Recognition of a Flavobacteriaceae relaxase domain by a nanobody

A tyrosine on one of the target's helices offers a binder both an aromatic face and a hydroxyl group. The target is a relaxase/mobilization nuclease domain-containing protein from Flavobacteriaceae, and the binder is a nanobody, numbered sequentially along its chain. All structures and effects on binding described here come from computation, not experiment.

Target sequence: MIIKSKSIKSKKALENTIRYILTKENQKELGFIMNKFIKGDRNFDKQMQEAKTDLVKQEQILEKRIQNMVKQFESNELKRKVQRSNANRAYHEIVSFHKSDTDKLPKKVLLKIARKYAKERSPNSMVISTMHSDKDHLHIHNVISALEFATGKPVRLSRKEFKDVKIRMEQFQEKELGLEHSKVNHSKKKRTDVTA

Starting nanobody: QVQLVESGGGLVQPGGSLRLSCAASGFTLEYVDVGWYRQAPGKQRELVARFMHLGLTSYADSVKGRFTISGDNAKNTVYLQMNSLKPEDTAVYYCNAERPGLRKLDGERNYWGQGTQVTVSS

Predicted structure:
Amino acid sequence: MIIKSKSIKSKKALENTIRYILTKENQKELGFIMNKFIKGDRNFDKQMQEAKTDLVKQEQILEKRIQNMVKQFESNELKRKVQRSNANRAYHEIVSFHKSDTDKLPKKVLLKIARKYAKERSPNSMVISTMHSDKDHLHIHNVISALEFATGKPVRLSRKEFKDVKIRMEQFQEKELGLEHSKVNHSKKKRTDVTA
Amino acid sequence: QVQLVESGGGLVQPGGSLRLSCAASGFTLEYVDVGWYRQAPGKQRELVARFMHLGLTSYADSVKGRFTISGDNAKNTVYLQMNSLKPEDTAVYYCNAERPGLRKLDGERNYWGQGTQVTVSS
């Protein structure tokens, strides 16, 4: 699996990223939404199913959900104990797979990977995870708070710590999932092509 | 109003290079997927390269290793660097932006530029 990361430093960037991961084409048909420490999920799937044929209503439901999630991230941000001028609010991180492994990546397996990544990457942070498909490539998109939930403590991995997370995810992929074509050596920097 | 404007096309000899630009107005490219497509006379439009959020890229096999897609968020612009050009790269090149999920049925999520001609000829 390829893992890419970008820091999110503003409220506007956070909102745009959450909107991107929740509204990308095929999300509603092929994907999932996994949340940690985020309230208000109970009726979302039911409301979207009830609006399945009404795209305007779907857009309204999604926009309300996006705004609610942004508000929760910002409420958690208010608990930040140490103020720094260039502090990260969140991270956008993508886990990508080779298209030849698509048959080994049903929704159940992707959800297992998303939960494992959230646990390994930042177990006590707010997380939104979604699945996207792009030209037969599967991606798990993660928006991860840079603060521990409710404590105001920053969660920052060193370069080495993040590399170790990548290695543990590769071990999980190999030993528990058998994804032969998605292997990547995370000790080398590669192009951002989704195929290794 | 969303607009995409391509530039940088022209006439070039085989083995030459060109850099295409796709500049957007009315929305930011940082949070959308951008693709370069090409259409030669009498052929269907084909995907050449895609630039996705977080700088993820993909390429058609026919251009891999010769073409590089990149973005400049400060200029709201996506580039296609085309090296080692061949006569078979001759086409009108189109920029496409796939905006996230607002209006699936009416195609409002796919915006196209007017195209820029690339001609590779001795």

The tyrosine, target Tyr20, meets binder Asp33 in CDR1, His53 in CDR2 and Pro100 in CDR3. CDR2 also lies against the target's strands, while CDR3 reaches the helix bearing target Glu59. Each mutant is compared with the reference, the best design so far.

With tyrosine in place of Leu102 in CDR3, predicted binding is higher. Leucine touches only target Glu59, whereas tyrosine also packs against Thr23, Leu62 and Glu63 and hydrogen-bonds to Glu63. A long ring with a polar tip seems to suit this partly charged surface. Binder Leu105 also gains a backbone hydrogen bond to target Glu59. This mutant becomes the reference.

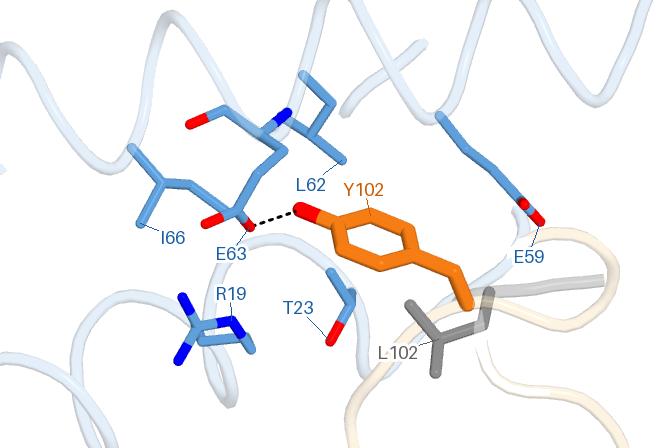
Tyrosine replaces Leu102 near target Thr23, Glu59, Leu62 and Glu63, with the old side chain gray, the new one orange and target residues blue. These views use one predicted model apiece and draw its polar contacts as dashes; the discussion ignores those that don't recur across predictions.

With threonine in place of Leu54 in CDR2, estimated affinity is far below that of the reference. Leucine rests on target Lys6, His92 and Ile94, but the mutant cannot be placed reliably. Branching close to the backbone may fit poorly against these strands.

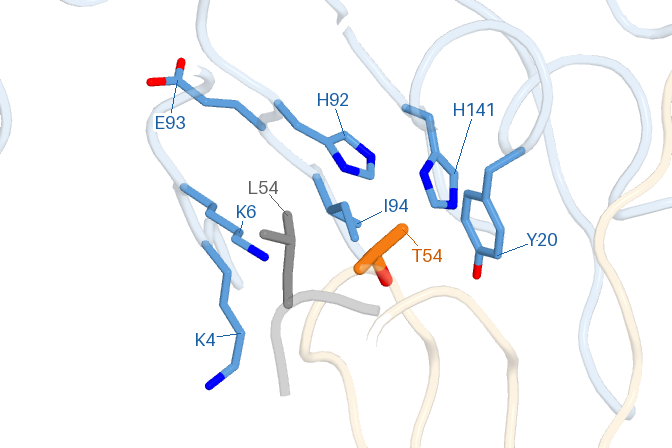
Threonine replaces Leu54, overlaid on the earlier pose near target Lys6, His92 and Ile94.

A mutant with tyrosine in place of Asp33 and leucine in place of Gly101 is expected to bind much more weakly. In the reference, Asp33 hydrogen-bonds to target Tyr20 and forms a salt bridge with Lys24, while the Gly101 backbone bonds to target Thr23. No dependable pose emerges, and either added bulk or lost charge could be responsible.

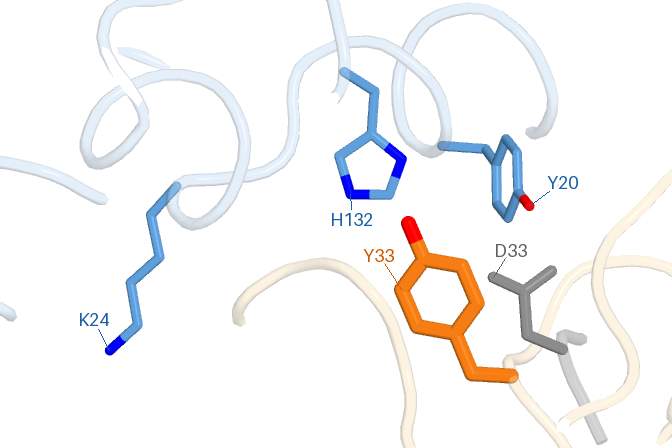
Tyrosine replaces Asp33 near target Tyr20, Lys24 and His132.

For glycine in place of Leu54, computed binding is higher. Glycine only grazes the target strand residues that leucine packs against, and binder His53 loses its hold on target His92. The contacts do not explain the gain, though glycine may allow a loop shape that leucine and threonine resist. Gly54 is carried forward.

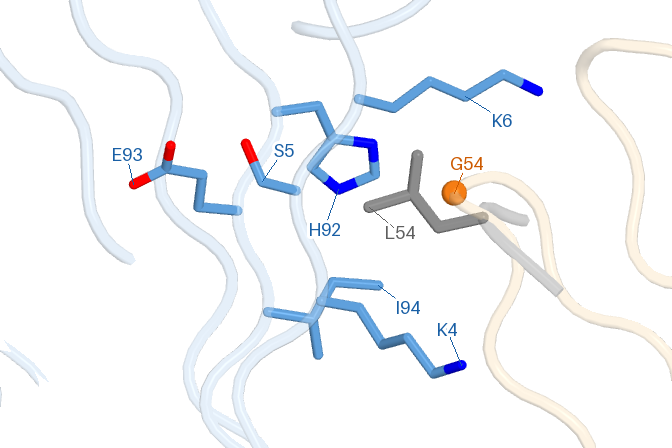
Glycine replaces Leu54 beside target Lys4, Lys6, His92 and Ile94.

With phenylalanine in place of His53, estimated affinity is close to that of the reference. Histidine packs on target Tyr20 alone, while the less polar ring also reaches Thr17 and His92. The wider contact brings no clear advantage here, and His53 stays.

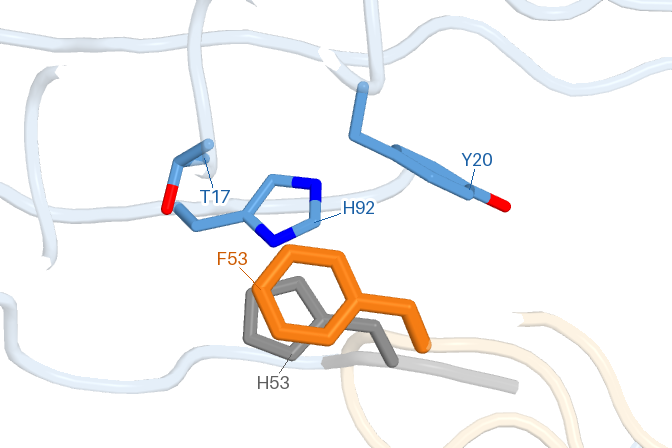
Phenylalanine replaces His53 among target Thr17, Tyr20 and His92.

Isoleucine in place of Pro100 is expected to weaken binding. Proline lies against target Tyr20, but isoleucine finds no lasting partner and the nanobody shifts. Proline probably both stiffens CDR3 and presents a compact ring to the aromatic face, so it is retained.

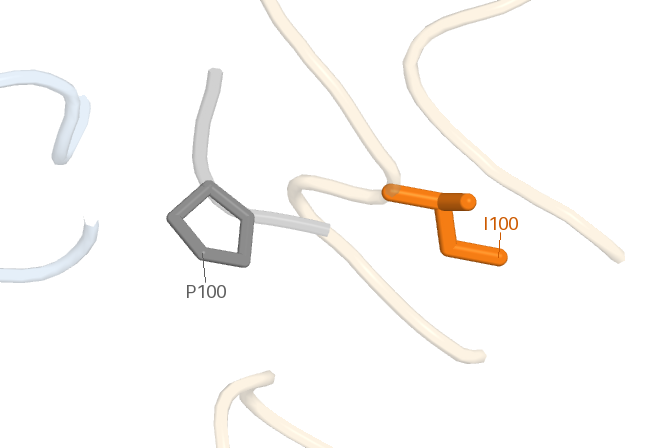
Isoleucine replaces Pro100, with the old binder overlaid on the new pose and no target residue near enough to draw.

With tyrosine in place of both Glu98 and Lys104 in CDR3, predicted binding is higher. Glu98 has no stable partner in the reference, and Tyr98 merely brushes target Glu25. Tyr104 keeps the lysine's packing on target Leu55, Val56 and Glu59 and its backbone bond to Glu59. A ring may cover that largely nonpolar patch better, but this mutant cannot apportion the credit. Both mutations enter the reference.

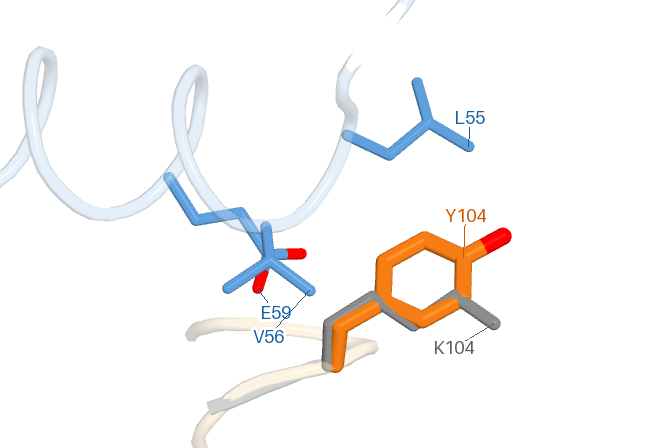
Tyrosine replaces Lys104 against target Leu55, Val56 and Glu59.

With methionine in place of Pro100 and lysine in place of Arg103, estimated affinity falls far below the reference. Pro100 normally meets target Tyr20, and the Arg103 backbone bonds to target Glu59. The mutant has no convincing pose. Losing proline's rigidity is a plausible cause, although the lysine may contribute.

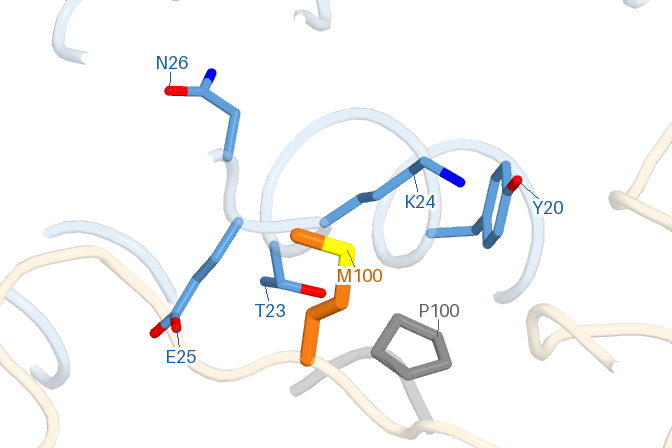
Methionine replaces Pro100, overlaid on the earlier pose near target Tyr20, Thr23 and Lys24.

A mutant with threonine in place of Gly54 and tyrosine in place of Arg109 is predicted to bind far more weakly. Both original residues touch the target only lightly, Arg109 near target Thr23 and Glu25, yet the modelled pose becomes unreliable. Threonine at 54 is suspect from its earlier showing, while the effect of Tyr109 remains unknown.

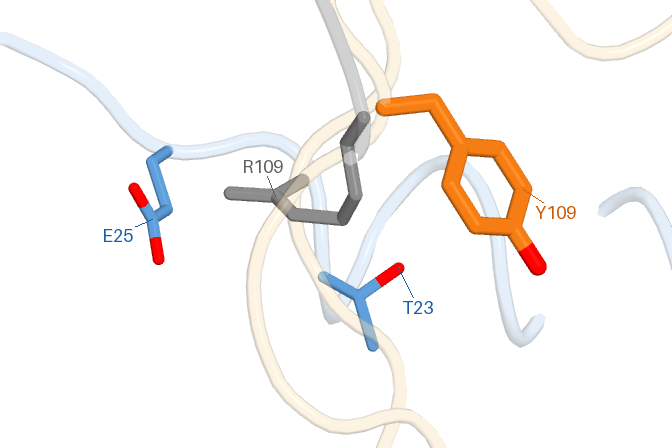
Tyrosine replaces Arg109, overlaid on the earlier pose near target Thr23 and Glu25.

For phenylalanine in place of His53, now alongside Tyr98 and Tyr104, computed binding is much lower. The ring again extends from target Tyr20 to Thr17 and His92, but binder Leu56, Tyr102 and Leu105 lose contact with target Ser96, Leu62 and Gln60, respectively. The same local fit apparently carries a distant cost in this background, and the mutation is dropped.

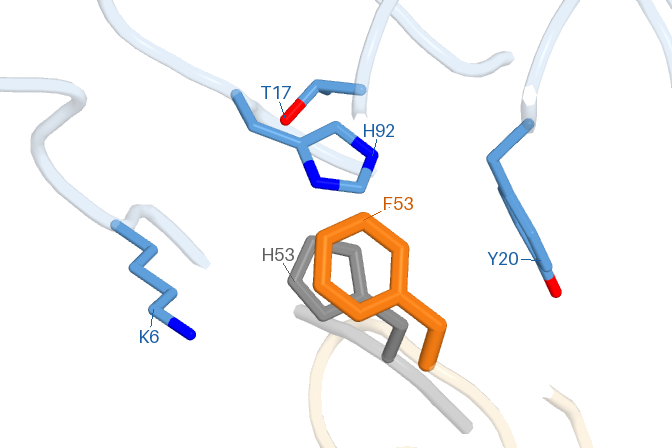
Phenylalanine replaces His53 near target Lys6, Thr17, Tyr20 and His92.

With leucine in place of Arg50 in CDR2 and glutamate in place of Leu105, estimated affinity is far lower than that of the reference. Leu50 cannot form the arginine's salt bridge to target Asp134. Glu105 gives up the leucine's packing on target Glu59 and Gln60 and its backbone bond, perhaps because Glu59 repels it. Either loss could account for the result.

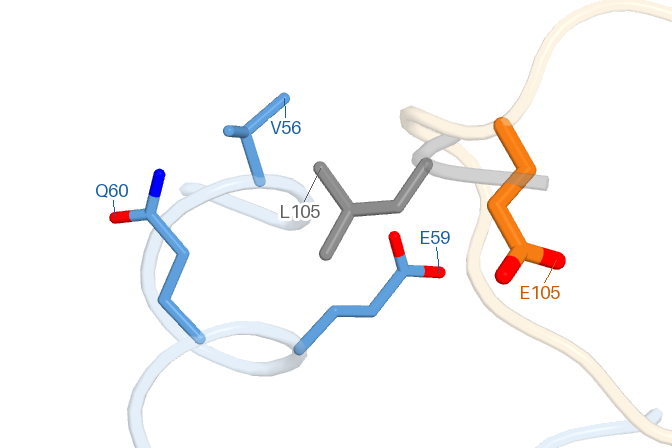
Glutamate replaces Leu105 near target Val56, Glu59 and Gln60.

Glycine in place of Arg50, with serine in place of Arg103, is predicted to give much weaker binding. The reference has the Arg50 salt bridge to target Asp134 and the Arg103 backbone bond to target Glu59, whereas the mutant has no credible placement. Removing positive charge near these acids may hurt, but neither mutation is tested alone.

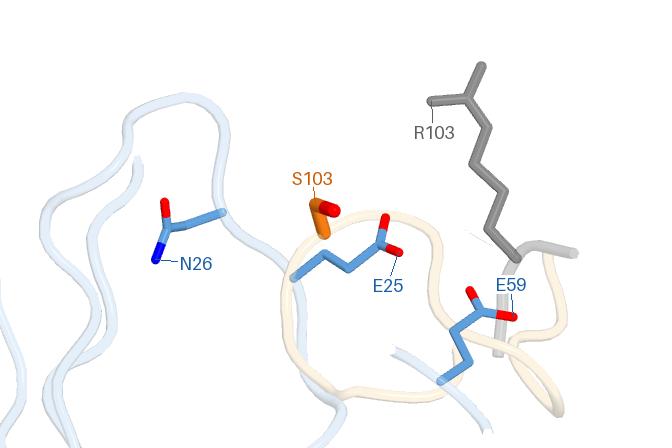
Serine replaces Arg103, overlaid on the earlier pose near target Glu25, Asn26 and Glu59.

With glutamine in place of Tyr31 in CDR1 and lysine in place of Tyr102, predicted binding is much lower, and the pose is uncertain. Tyr31 ordinarily packs on target Asn16, and Tyr102 spans target Thr23 to Glu63. Flexible polar chains probably substitute poorly for one or both rings, even though lysine complements the nearby glutamates in charge.

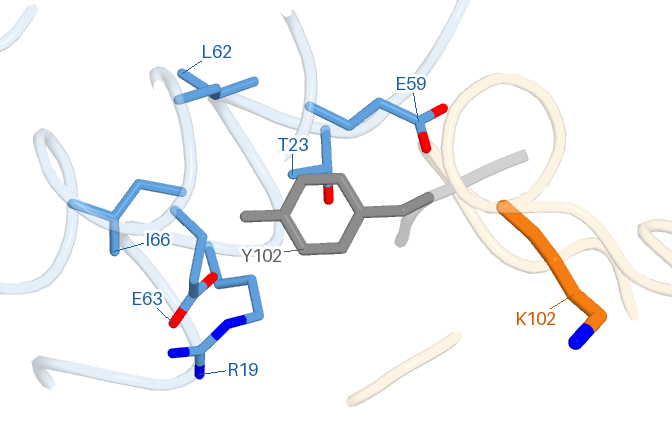
Lysine replaces Tyr102, overlaid on the earlier pose near target Thr23, Glu59, Leu62 and Glu63.

With phenylalanine in place of His53 and glutamate in place of Tyr98, estimated affinity is higher than that of the reference. Phe53 again adds target Thr17 and His92 to Tyr20. Where Tyr98 skims target Glu25, the restored Glu98 forms a salt bridge with target Lys135, despite the nearby Asp134. Binder framework residue Leu47 also gains packing on Lys135. Since Phe53 fares badly with Tyr98, glutamate appears to be what makes the combination favorable. Both mutations are carried forward.

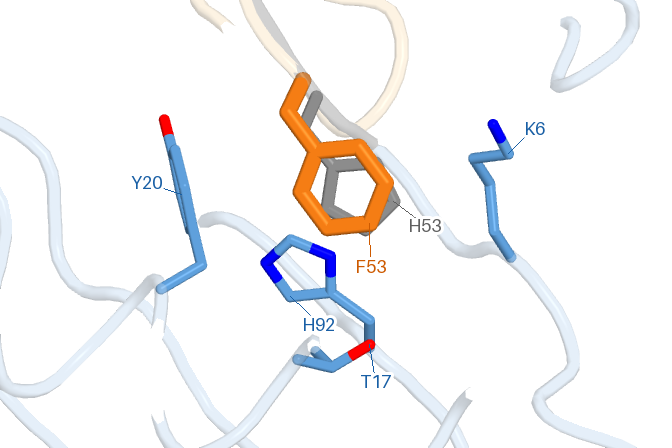
Phenylalanine replaces His53, shown with target Lys6, Thr17, Tyr20 and His92.

Alanine in place of Gly101 is expected to weaken binding greatly. The backbone bond to target Thr23 fades to a glancing touch, and binder Pro100, Tyr102 and Arg103 each lose an interaction. That a methyl group disturbs so much suggests that the loop needs glycine's small size or backbone freedom.

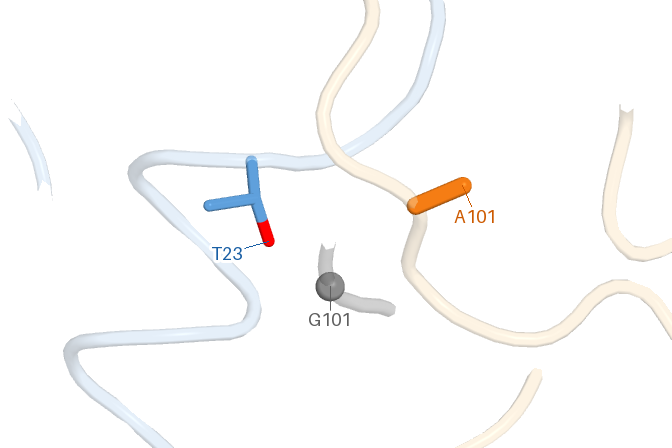
Alanine replaces Gly101 beside target Thr23.

For isoleucine in place of Gly101, computed binding is also much lower. The bond to target Thr23 gives way to slight contact with Glu25, and binder Glu98 loses its salt bridge to target Lys135. This fits a position with little tolerance for a side chain, and glycine stays.

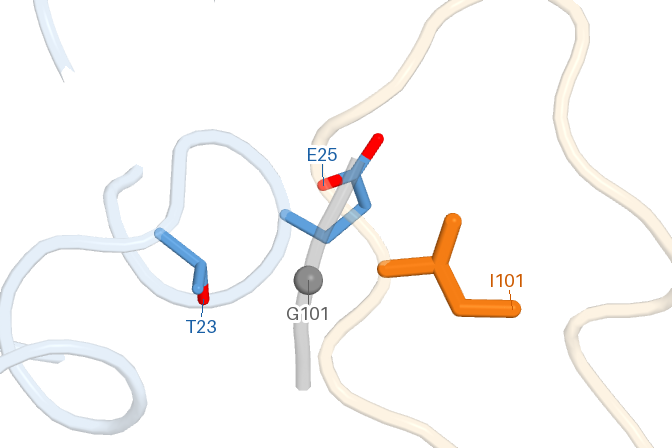
Isoleucine replaces Gly101 near target Thr23 and Glu25.

With phenylalanine in place of Leu56 in CDR2 and isoleucine in place of Leu105, estimated affinity is far below that of the reference. Phe56 keeps target Ile94 but trades Ser96 and His139 for Lys4 and Ser5. Ile105 retains target Glu59 and Gln60 but loses Val56, and binder Leu47 leaves target Lys135. Shape seems to matter beyond hydrophobicity, although the two effects cannot be separated.

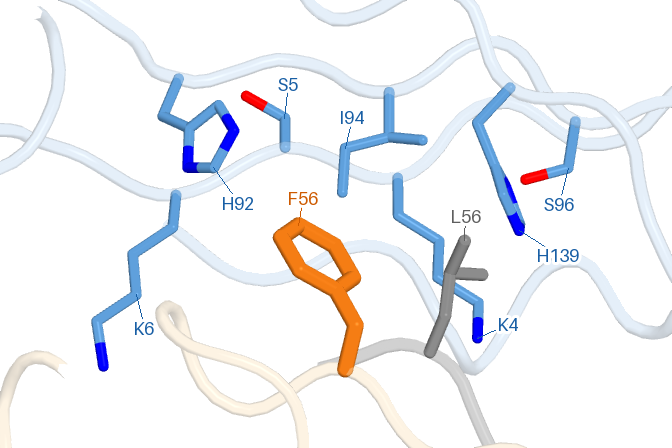
Phenylalanine replaces Leu56 among target Lys4, Ser5, Ile94, Ser96 and His139.

The best design overall carries Phe53, Gly54, Tyr102 and Tyr104, with position 98 back at its original glutamate. It has a confidently modelled interface and is predicted to bind far better than the starting nanobody.

Final nanobody: QVQLVESGGGLVQPGGSLRLSCAASGFTLEYVDVGWYRQAPGKQRELVARFMFGGLTSYADSVKGRFTISGDNAKNTVYLQMNSLKPEDTAVYYCNAERPGYRYLDGERNYWGQGTQVTVSS

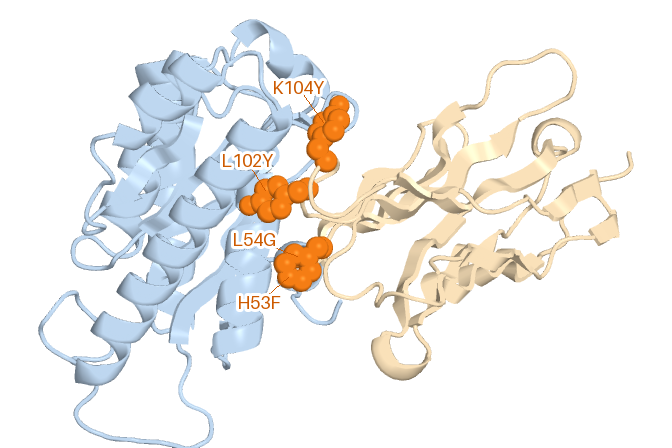
The final complex shows the target in pale blue, the binder in pale orange and side chains differing from the start as orange spheres.

The predictions favor a binder that surrounds target Tyr20 with Asp33, Pro100 and a ring at 53, where phenylalanine helps only in combination with Glu98 and Tyr104. Along the helix bearing target Glu59, they favor tyrosines at 102 and 104 and leucine at 105, with the backbone of binder residues 103 to 105 bonding to that glutamate. Binder Arg50 and Glu98 complement target Asp134 and Lys135, and binder Leu56 covers Ile94, Ser96 and His139 on the strands, although the evidence for Asp33, Arg50, Leu56 and Leu105 comes from paired mutations.

Glycine is preferred at 54 and 101. The changes to avoid, as far as these models indicate, are threonine at 54, a side chain at 101, loss of Pro100, Phe53 together with Tyr98 and, less certainly, an acid at 105 or removal of the charges at 33 and 50.